# A Nanobody against a DUF1652 Domain-Containing Protein from Pseudomonas

The target is a DUF1652 domain-containing protein from Pseudomonas, and the binder is a nanobody; each chain is numbered sequentially from its first residue.

Target sequence: MFLSALELRNIIESSFLPKRCQCTLTPELSMTIKVYSDRETDHLDLIKTGIDAKHLNGCREINELITELREDMQKRADVQPLHPDRKAL

Starting nanobody sequence: QVQLVESGGGLVQAGGSLRLSCAASGSISSLGAMGWYRQAPGKQRELVATINYFGFPRYADSVKGRFTISRDNAKNTVYLQMNSLKPEDTAVYYCRHMGREGGEPFDYWGQGTQVTVSS

Computed backbone of the complex, before any changes:
Amino acid sequence: MFLSALELRNIIESSFLPKRCQCTLTPELSMTIKVYSDRETDHLDLIKTGIDAKHLNGCREINELITELREDMQKRADVQPLHPDRKAL
Amino acid sequence: QVQLVESGGGLVQAGGSLRLSCAASGSISSLGAMGWYRQAPGKQRELVATINYFGFPRYADSVKGRFTISRDNAKNTVYLQMNSLKPEDTAVYYCRHMGREGGEPFDYWGQGTQVTVSS
Repeated sequence: MFLSALELRNIIESSFLPKRCQCTLTPELSMTIKVYSDRETDHLDLIKTGIDAKHLNGCREINELITELREDMQKRADVQPLHPDRKAL
Repeated sequence: QVQLVESGGGLVQAGGSLRLSCAASGSISSLGAMGWYRQAPGKQRELVATINYFGFPRYADSVKGRFTISRDNAKNTVYLQMNSLKPEDTAVYYCRHMGREGGEPFDYWGQGTQVTVSS
């Protein structure tokens, strides 16, 4: 394709810096994205699975994905303060 | 090694504009994020703006609508256009390039450039 798997992962992961982001891709081009908390290495701010990477070929598609993920992360952050600390894991 | 060189800082009156530039030297992938941070006296360093490889920006709420980040991937250079400057924008502004080169992470900071906004 137009981007190698490594290039695609680098672009996506760097879009969430300084948060650590792990992007993994199967041979079938199914993508999983994990964005980790700044404060806790074992805590996830977001996990999204089953992303079809076959159509992530350009600027628009990748930026739309990043927008959706950032919105999802914000919605989770907004809900987390409403839960007891011990139950929010 | 990579060196980040900032330019464009200075003294300006409130309501004025400045344009910061930061060029990366050396061998560094342009696939990473580029950004600007600032640190005012007695405060923690804070994010001002970031921009990904494709030019998709993110801004701190305090600068939205006034600042514009852009990048030139061919020159490995990031820019910050600062309009409608306020005394609260007074800080040392730092350029940052972050990402991965292959599997190897990188995280580089510039030396900083002073921006002073007088009332």

The structures and the effects described here are all computed by a structure prediction model, and no binding has been measured.

## R58F/R96H

The first mutant changes two binder loops. In CDR2, Arg58 sits close to the target's Arg70, a helix residue of the same charge, and becomes Phe. In CDR3, Arg96 makes only slight contact with the target's Pro18, in a loop, and becomes His. Predicted binding is essentially unchanged, so the starting design remains the incumbent. Phe58 now packs against Arg70 and His96 against the target's Leu17, while the binder's Leu47 and Thr50 gain contacts with Pro18 and Leu17. Binder Arg100, however, now lies near the target's Arg9, and this new like-charge pairing may offset some of the gain.

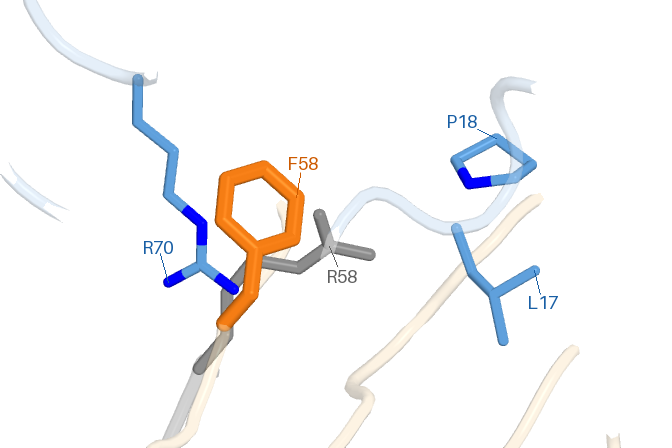
Close-up of R58F with the target's Leu17, Pro18 and Arg70; the old side chain is gray, the new one orange and the target's residues blue. In every panel, a dashed line is a polar contact in that particular model; only those that persist from model to model count as bonds in the text.

## A33L/G102D

Ala33, in CDR1, packs against the target's Ser14, and Gly102, in CDR3, lightly touches Leu6 and Asn10. The mutant places Leu at 33 and Asp at 102. It ranks far worse, and the incumbent stands. The model no longer settles on a dependable placement for the nanobody, so there are no new contacts to interpret. Leu is much larger than Ala and may crowd the space beside Ser14, but Asp102 arrives in the same mutant and could be equally responsible.

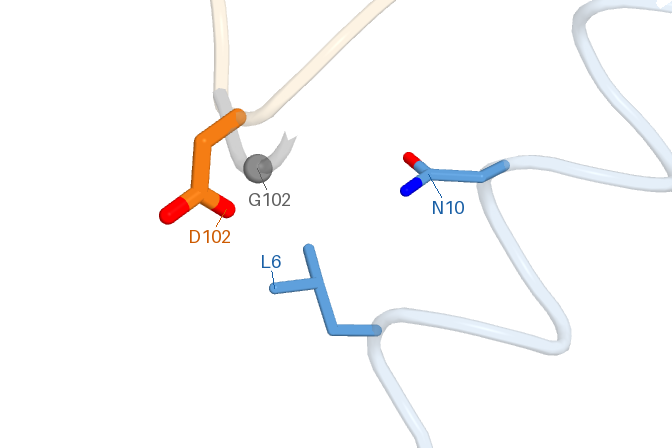
Close-up of G102D, laid onto the earlier design's pose, with the target's Leu6 and Asn10.

## P57I/R96N

Pro57 in CDR2 has only a marginal contact with the target's Arg70, and Arg96 in CDR3 a similarly slight one with Pro18. Here they become Ile and Asn. The pair is predicted to be strongly damaging, and the incumbent is kept. Once again the binding pose is lost from the prediction. Since both original residues contribute so little contact, the interface does not explain the size of this drop, nor does it show which mutation matters more.

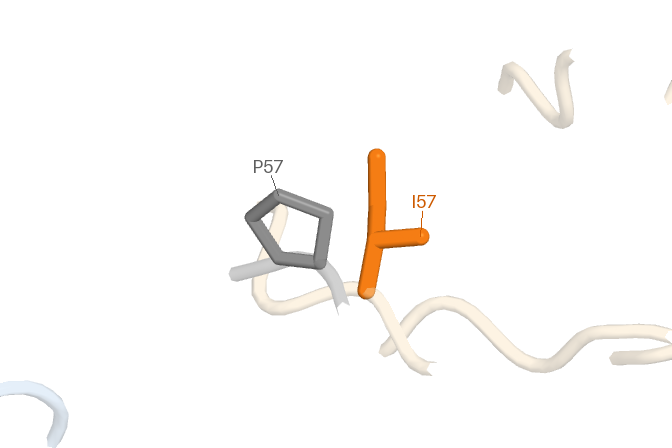
Close-up of P57I, where no target residue is close enough to be drawn.

## R58W/G102T

Position 58 is tested again, this time with Trp in place of the Arg that sits near the target's Arg70. Gly102, which brushes Leu6 and Asn10, becomes Thr. Predicted affinity neither rises nor falls appreciably, and the incumbent keeps its place. Trp58 does pack against Arg70, as an aromatic side chain plausibly can, but Thr102 has no lasting contact with the target, and binder Arg100 loses its salt bridge with the target's Glu13. That loss may cancel the benefit of the new packing.

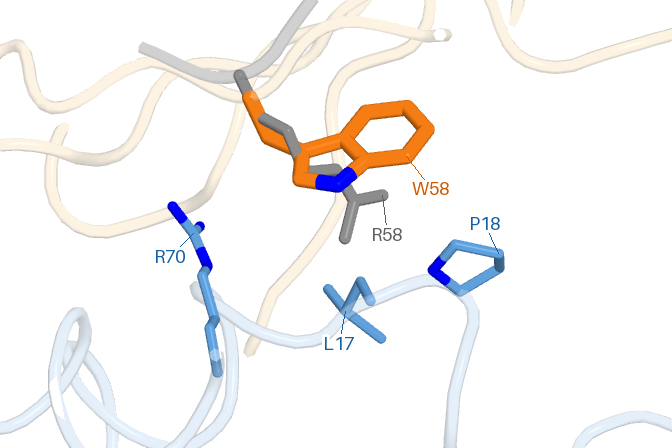
Close-up of R58W with the target's Leu17, Pro18 and Arg70.

## G32L/Y53K

Gly32 in CDR1 lies at the edge of the target's Ser14, while Tyr53 in CDR2 packs on Ile11, a hydrophobic residue on a target helix. The mutant carries Leu at 32 and Lys at 53. It ranks far below the incumbent, which is retained, and the model finds no reliable pose for it. Lys would put a positive charge where an aromatic ring had covered Ile11, a likely poor exchange, although the bulkier Leu32 may also contribute.

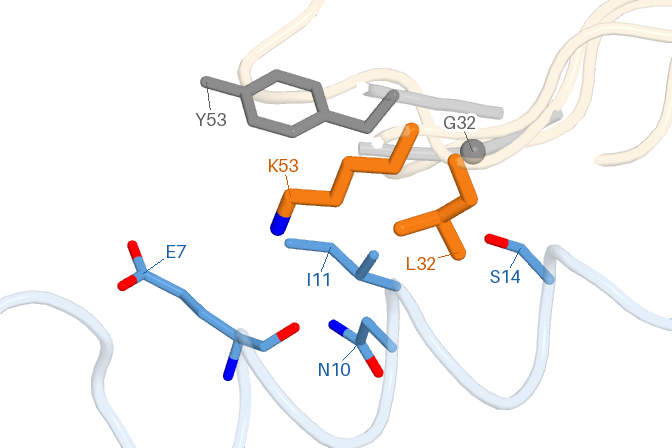
Close-up of G32L and Y53K, laid onto the earlier design's pose, with the target's Glu7, Asn10, Ile11 and Ser14.

## A33Y/Y53W

This mutant enlarges two side chains: Ala33, which rests against the target's Ser14, becomes Tyr, and Tyr53, which packs on Ile11, becomes Trp. Predicted binding is severely reduced, and the incumbent is unchanged. No trustworthy set of contacts emerges. Trp keeps an aromatic ring at 53, so aromaticity there is evidently not sufficient to rescue this combination. Excess bulk is a reasonable suspect, particularly at 33, but the two mutations are not separated.

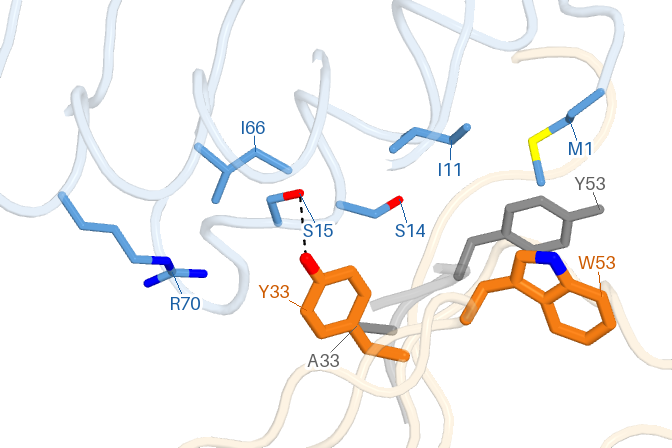
Close-up of A33Y and Y53W with the target's Met1, Ile11, Ser14, Ser15, Ile66 and Arg70.

## Y53T/G102R

Tyr53, the CDR2 residue against the target's Ile11, becomes the small, polar Thr, and Gly102, lightly touching Leu6 and Asn10, becomes Arg. The mutant ranks worse, though its fall is less severe than a collapse in rank, and the incumbent stays. Its pose is uncertain. Thr offers less surface than Tyr for covering Ile11, which may account for part of the loss; Arg102 also brings a positive charge into a region that includes the target's Arg9.

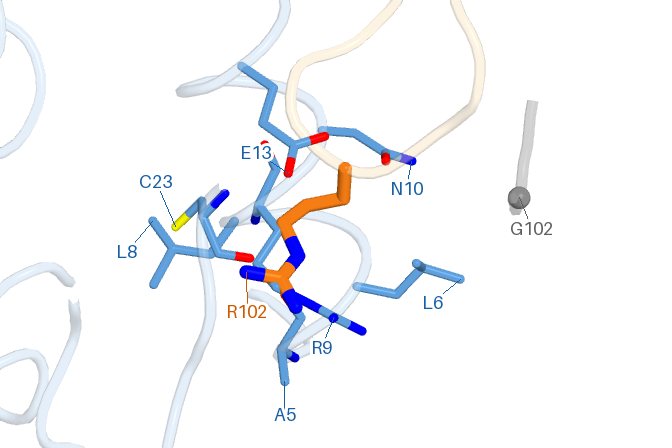
Close-up of G102R, laid onto the earlier design's pose, with the target's Ala5, Leu6, Leu8, Arg9, Asn10, Glu13 and Cys23.

## F54E/G102R

Phe54 in CDR2 packs into a hydrophobic group on the target formed by Ile11, Cys59 and Ile62. It becomes Glu, while Gly102 again becomes Arg. The combination is predicted to be highly damaging, and the incumbent remains in place. The model offers no dependable pose. A charged Glu is a poor match for such greasy surroundings, which probably explains much of the harm, though Arg102 accompanies it and its share is unknown.

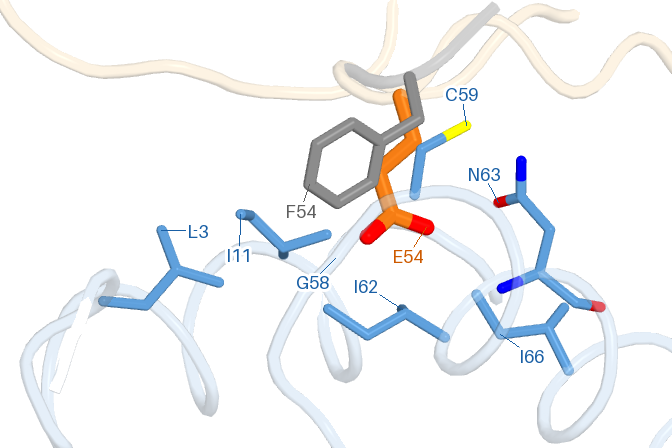
Close-up of F54E, laid onto the earlier design's pose, with the target's Leu3, Ile11, Gly58, Cys59, Ile62, Asn63 and Ile66.

## F56H/R58F

Both mutations lie in CDR2. Phe56 packs along a target helix on Asn63, Ile66, Thr67 and Arg70, and becomes His. Arg58, near the like-charged Arg70, becomes Phe. Predicted affinity rises greatly, and this mutant becomes the incumbent, carrying both mutations forward. His56 still packs on Asn63 and Ile66 and adds a hydrogen bond to Thr67; Phe58 packs on Arg70. Nearby, Phe54 gains packing on the target's Leu3 and a backbone hydrogen bond to Asn63. A side chain that combines a ring with polarity seems well suited to this mixed surface, but the improvement belongs to the pair.

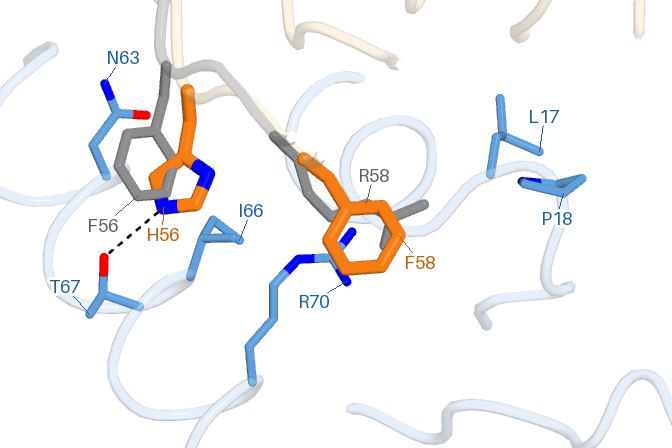
Close-up of F56H and R58F with the target's Leu17, Pro18, Asn63, Ile66, Thr67 and Arg70.

## L31K/M98R

Leu31 in CDR1 packs on the target's Glu7 and Ile11 and makes a backbone hydrogen bond to Ser14. Met98 in CDR3 packs on Leu17. They become Lys and Arg. The mutant ranks better, so both mutations join the incumbent. Lys31 forms a salt bridge with Glu7 while packing on Leu3, Glu7 and Ile11, and its backbone bond now goes to Asn10. Arg98 keeps the contact with Leu17, and Arg100 gains contacts with Asn10. The opposite charges of Lys31 and Glu7 offer a likely reason, although Arg98's share is not isolated.

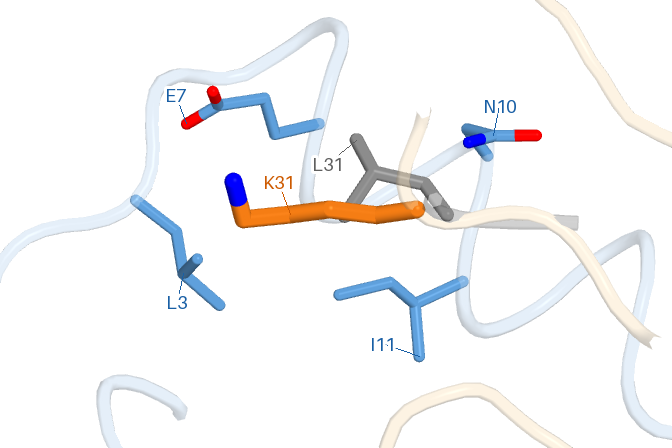
Close-up of L31K with the target's Leu3, Glu7, Asn10 and Ile11.

## T50V/F58V

Thr50 in CDR2 makes slight contact with the target's Leu17, and Phe58, now part of the incumbent, packs on Arg70. Both become Val. Predicted binding is reduced, and the incumbent holds. The listed contacts survive: Val50 still grazes Leu17 and Val58 still packs on Arg70. Val is smaller than Phe and lacks its ring, so the packing at 58 may simply be weaker, with T50V as a possible contributor.

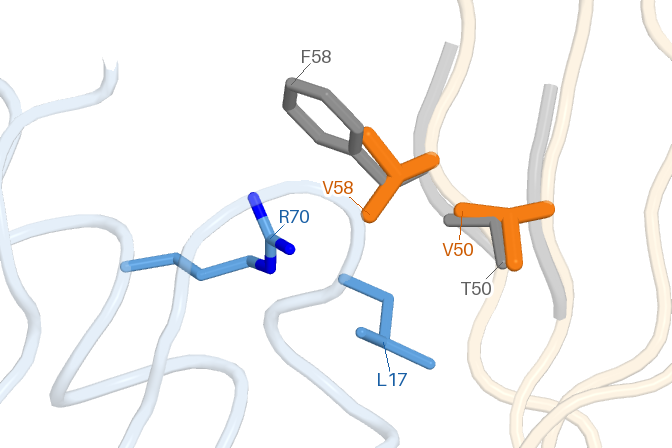
Close-up of T50V and F58V with the target's Leu17 and Arg70.

## F58E/R100S

Phe58 packs on the target's Arg70. In CDR3, Arg100 forms a salt bridge with Glu13, packs on Asn10 and makes a backbone hydrogen bond to it. The mutant has Glu at 58 and Ser at 100. It ranks far worse, leaving the incumbent as it was, and the predicted pose is unreliable. Ser cannot replace Arg's charge opposite Glu13, a probable part of the cost. Glu58 would bring a charge opposite to Arg70's, yet that potential attraction does not save the mutant.

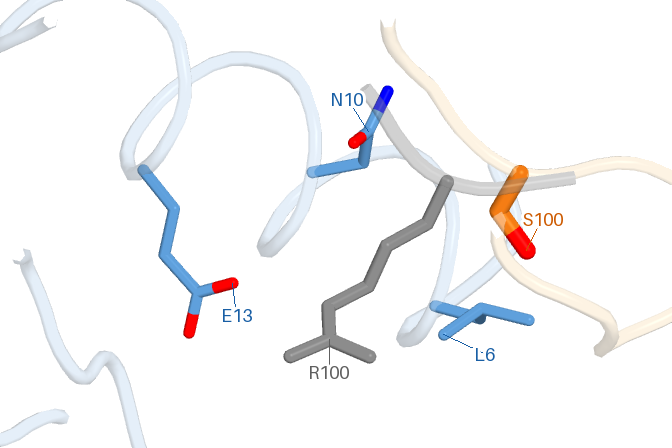
Close-up of R100S with the target's Leu6, Asn10 and Glu13.

## R96H/G102F

In the current incumbent, Arg96 has no lasting contact with the target and Gly102 only brushes Leu6. They become His and Phe. The change is predicted to be advantageous, and the mutant takes over as the incumbent with both mutations. His96 lightly touches Leu17, whereas Phe102 makes no steady contact. Elsewhere, Ser30 and Ala33 gain backbone hydrogen bonds to Asn10 and Ser14, and Arg98 packs on Ser14, while Lys31 and Arg100 lose their backbone bonds to Asn10. The direct contacts of the new residues are too sparse to explain the improvement.

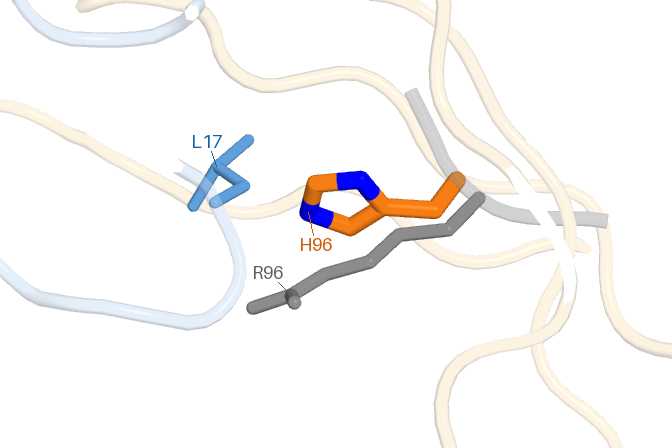
Close-up of R96H with the target's Leu17.

## S29T/G32Y

Two CDR1 residues with marginal contacts change: Ser29, beside the target's Glu7, becomes Thr, and Gly32, beside Ser14, becomes Tyr. The mutant ranks worse, and the incumbent stands. Tyr32 gains a hydrogen bond and packing with Asn10, but Thr29 loses steady contact and Arg100 no longer packs on Leu6 or Asn10. The larger Tyr may be displacing Arg100 from Asn10, so that a new contact comes at the expense of an established one.

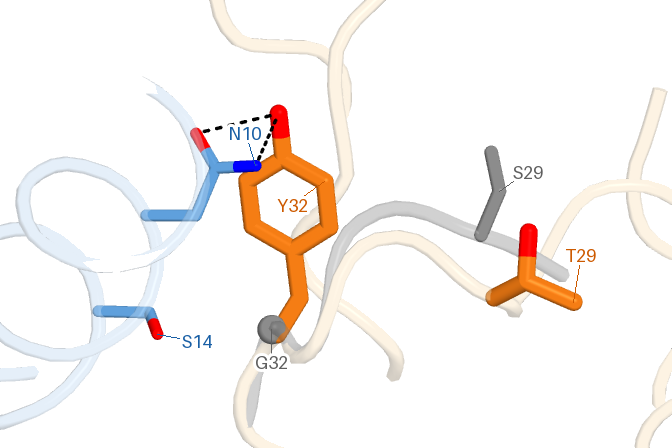
Close-up of S29T and G32Y with the target's Asn10 and Ser14.

## F54W/R100K

Phe54 now packs on Met1, Leu3, Ile11, Gly58, Cys59 and Ile62, with a backbone hydrogen bond to Asn63. Arg100 packs on Leu6 and Asn10, hydrogen-bonds to Asn10 and pairs with Glu13, despite lying near Arg9. They become Trp and Lys. Predicted affinity falls sharply, and the incumbent is retained. Trp54 keeps much of the packing but loses Leu3 and Gly58; Lys100 merely grazes Leu6 and Asn10. Although Lys preserves the positive charge, it loses the salt bridge, suggesting that charge alone does not replace Arg here.

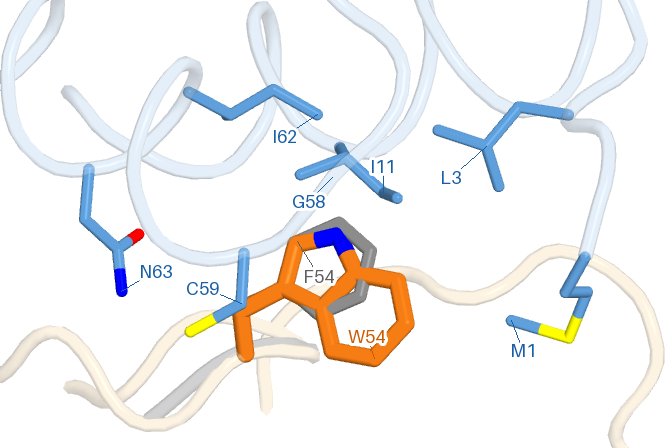
Close-up of F54W with the target's Met1, Leu3, Ile11, Gly58, Cys59, Ile62 and Asn63.

## K31I/Y53R

Lys31 pairs with the target's Glu7 and packs on Leu3, Glu7 and Ile11; Tyr53 packs on Ile11. The mutant substitutes Ile and Arg. It ranks far below the incumbent, which stays. Ile31 packs on Glu7 and Asn10 but cannot form the salt bridge, and Arg53 still reaches Ile11. The backbone bonds from Ser30 and Ala33 disappear, as does Arg98's packing on Ser14. Losing the charge opposite Glu7 is a plausible cause, with Y53R possibly adding to it.

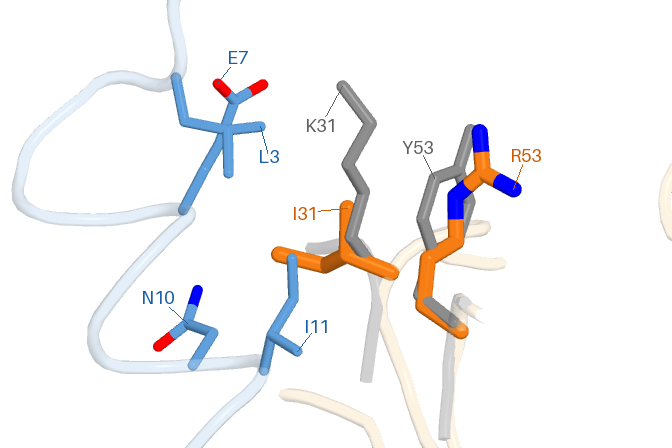
Close-up of K31I and Y53R with the target's Leu3, Glu7, Asn10 and Ile11.

## F58L/R98M

Phe58 packs on the target's Arg70, and Arg98 on Ser14 and Leu17. They become Leu and Met, the latter restoring the starting residue. The mutant is predicted to be severely damaging, and the incumbent survives. No confident placement remains. Leu is hydrophobic but lacks Phe's aromatic ring, which may matter beside Arg70; the simultaneous loss of Arg98 prevents a firm assignment.

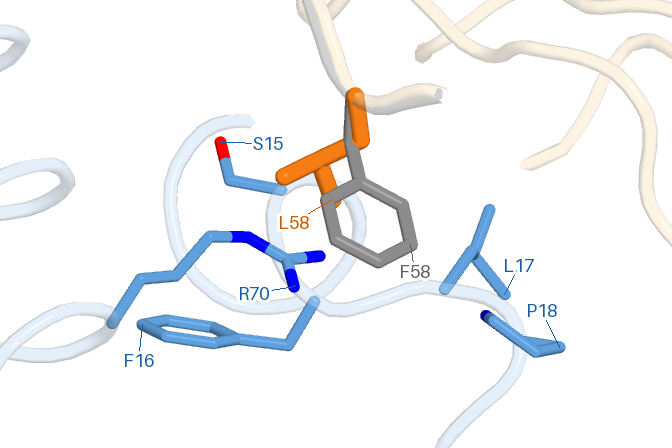
Close-up of F58L, laid onto the earlier design's pose, with the target's Ser15, Phe16, Leu17, Pro18 and Arg70.

## The final design

The overall best is the R96H/G102F mutant, which combines L31K, F56H, R58F, R96H, M98R and G102F. It ranks far better than the starting design, and its interface is predicted with confidence.

Final nanobody sequence: QVQLVESGGGLVQAGGSLRLSCAASGSISSKGAMGWYRQAPGKQRELVATINYFGHPFYADSVKGRFTISRDNAKNTVYLQMNSLKPEDTAVYYCHHRGREFGEPFDYWGQGTQVTVSS

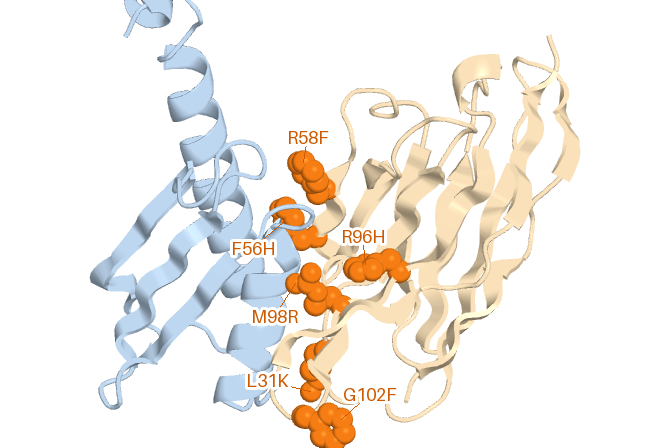
The whole final complex, with the target pale blue, the binder pale orange and the side chains that differ from the start shown as orange spheres.

## What this target wants from a binder

The predictions favor a hydrophobic, aromatic center in CDR2. Phe54 fills the pocket around Ile11, Cys59 and Ile62; Glu and Trp there both appear in much poorer mutants. Tyr53 covers Ile11, and none of its tested replacements (Lys, Trp, Thr or Arg) belongs to an improved mutant. Beside these, His56 suits a surface that offers both packing and a hydrogen bond to Thr67. At 58, Phe is the favored partner for Arg70: Val, Leu and Glu all accompany losses, while Trp accompanies no clear change.

Around this center, the predictions favor positive charges matched to acidic target residues: Lys31 opposite Glu7 and Arg100 opposite Glu13. Lys100 does not reproduce Arg100's contacts. Asn52, never varied, hydrogen-bonds to Ser15 and Asn63 and looks worth keeping. Position 33 is best left small, since Leu and Tyr both appear in failing mutants, and bulk at 32 also looks risky.

The CDR3 lessons are less certain. Arg98, His96 and Phe102 belong to the best design, but each arrives with another mutation, and Phe102 has no steady contact to explain its value. Asp or Arg at 102 appears only in poorer mutants. Since every mutant changes two positions, these preferences are best treated as starting hypotheses, with single mutations the natural way to separate them.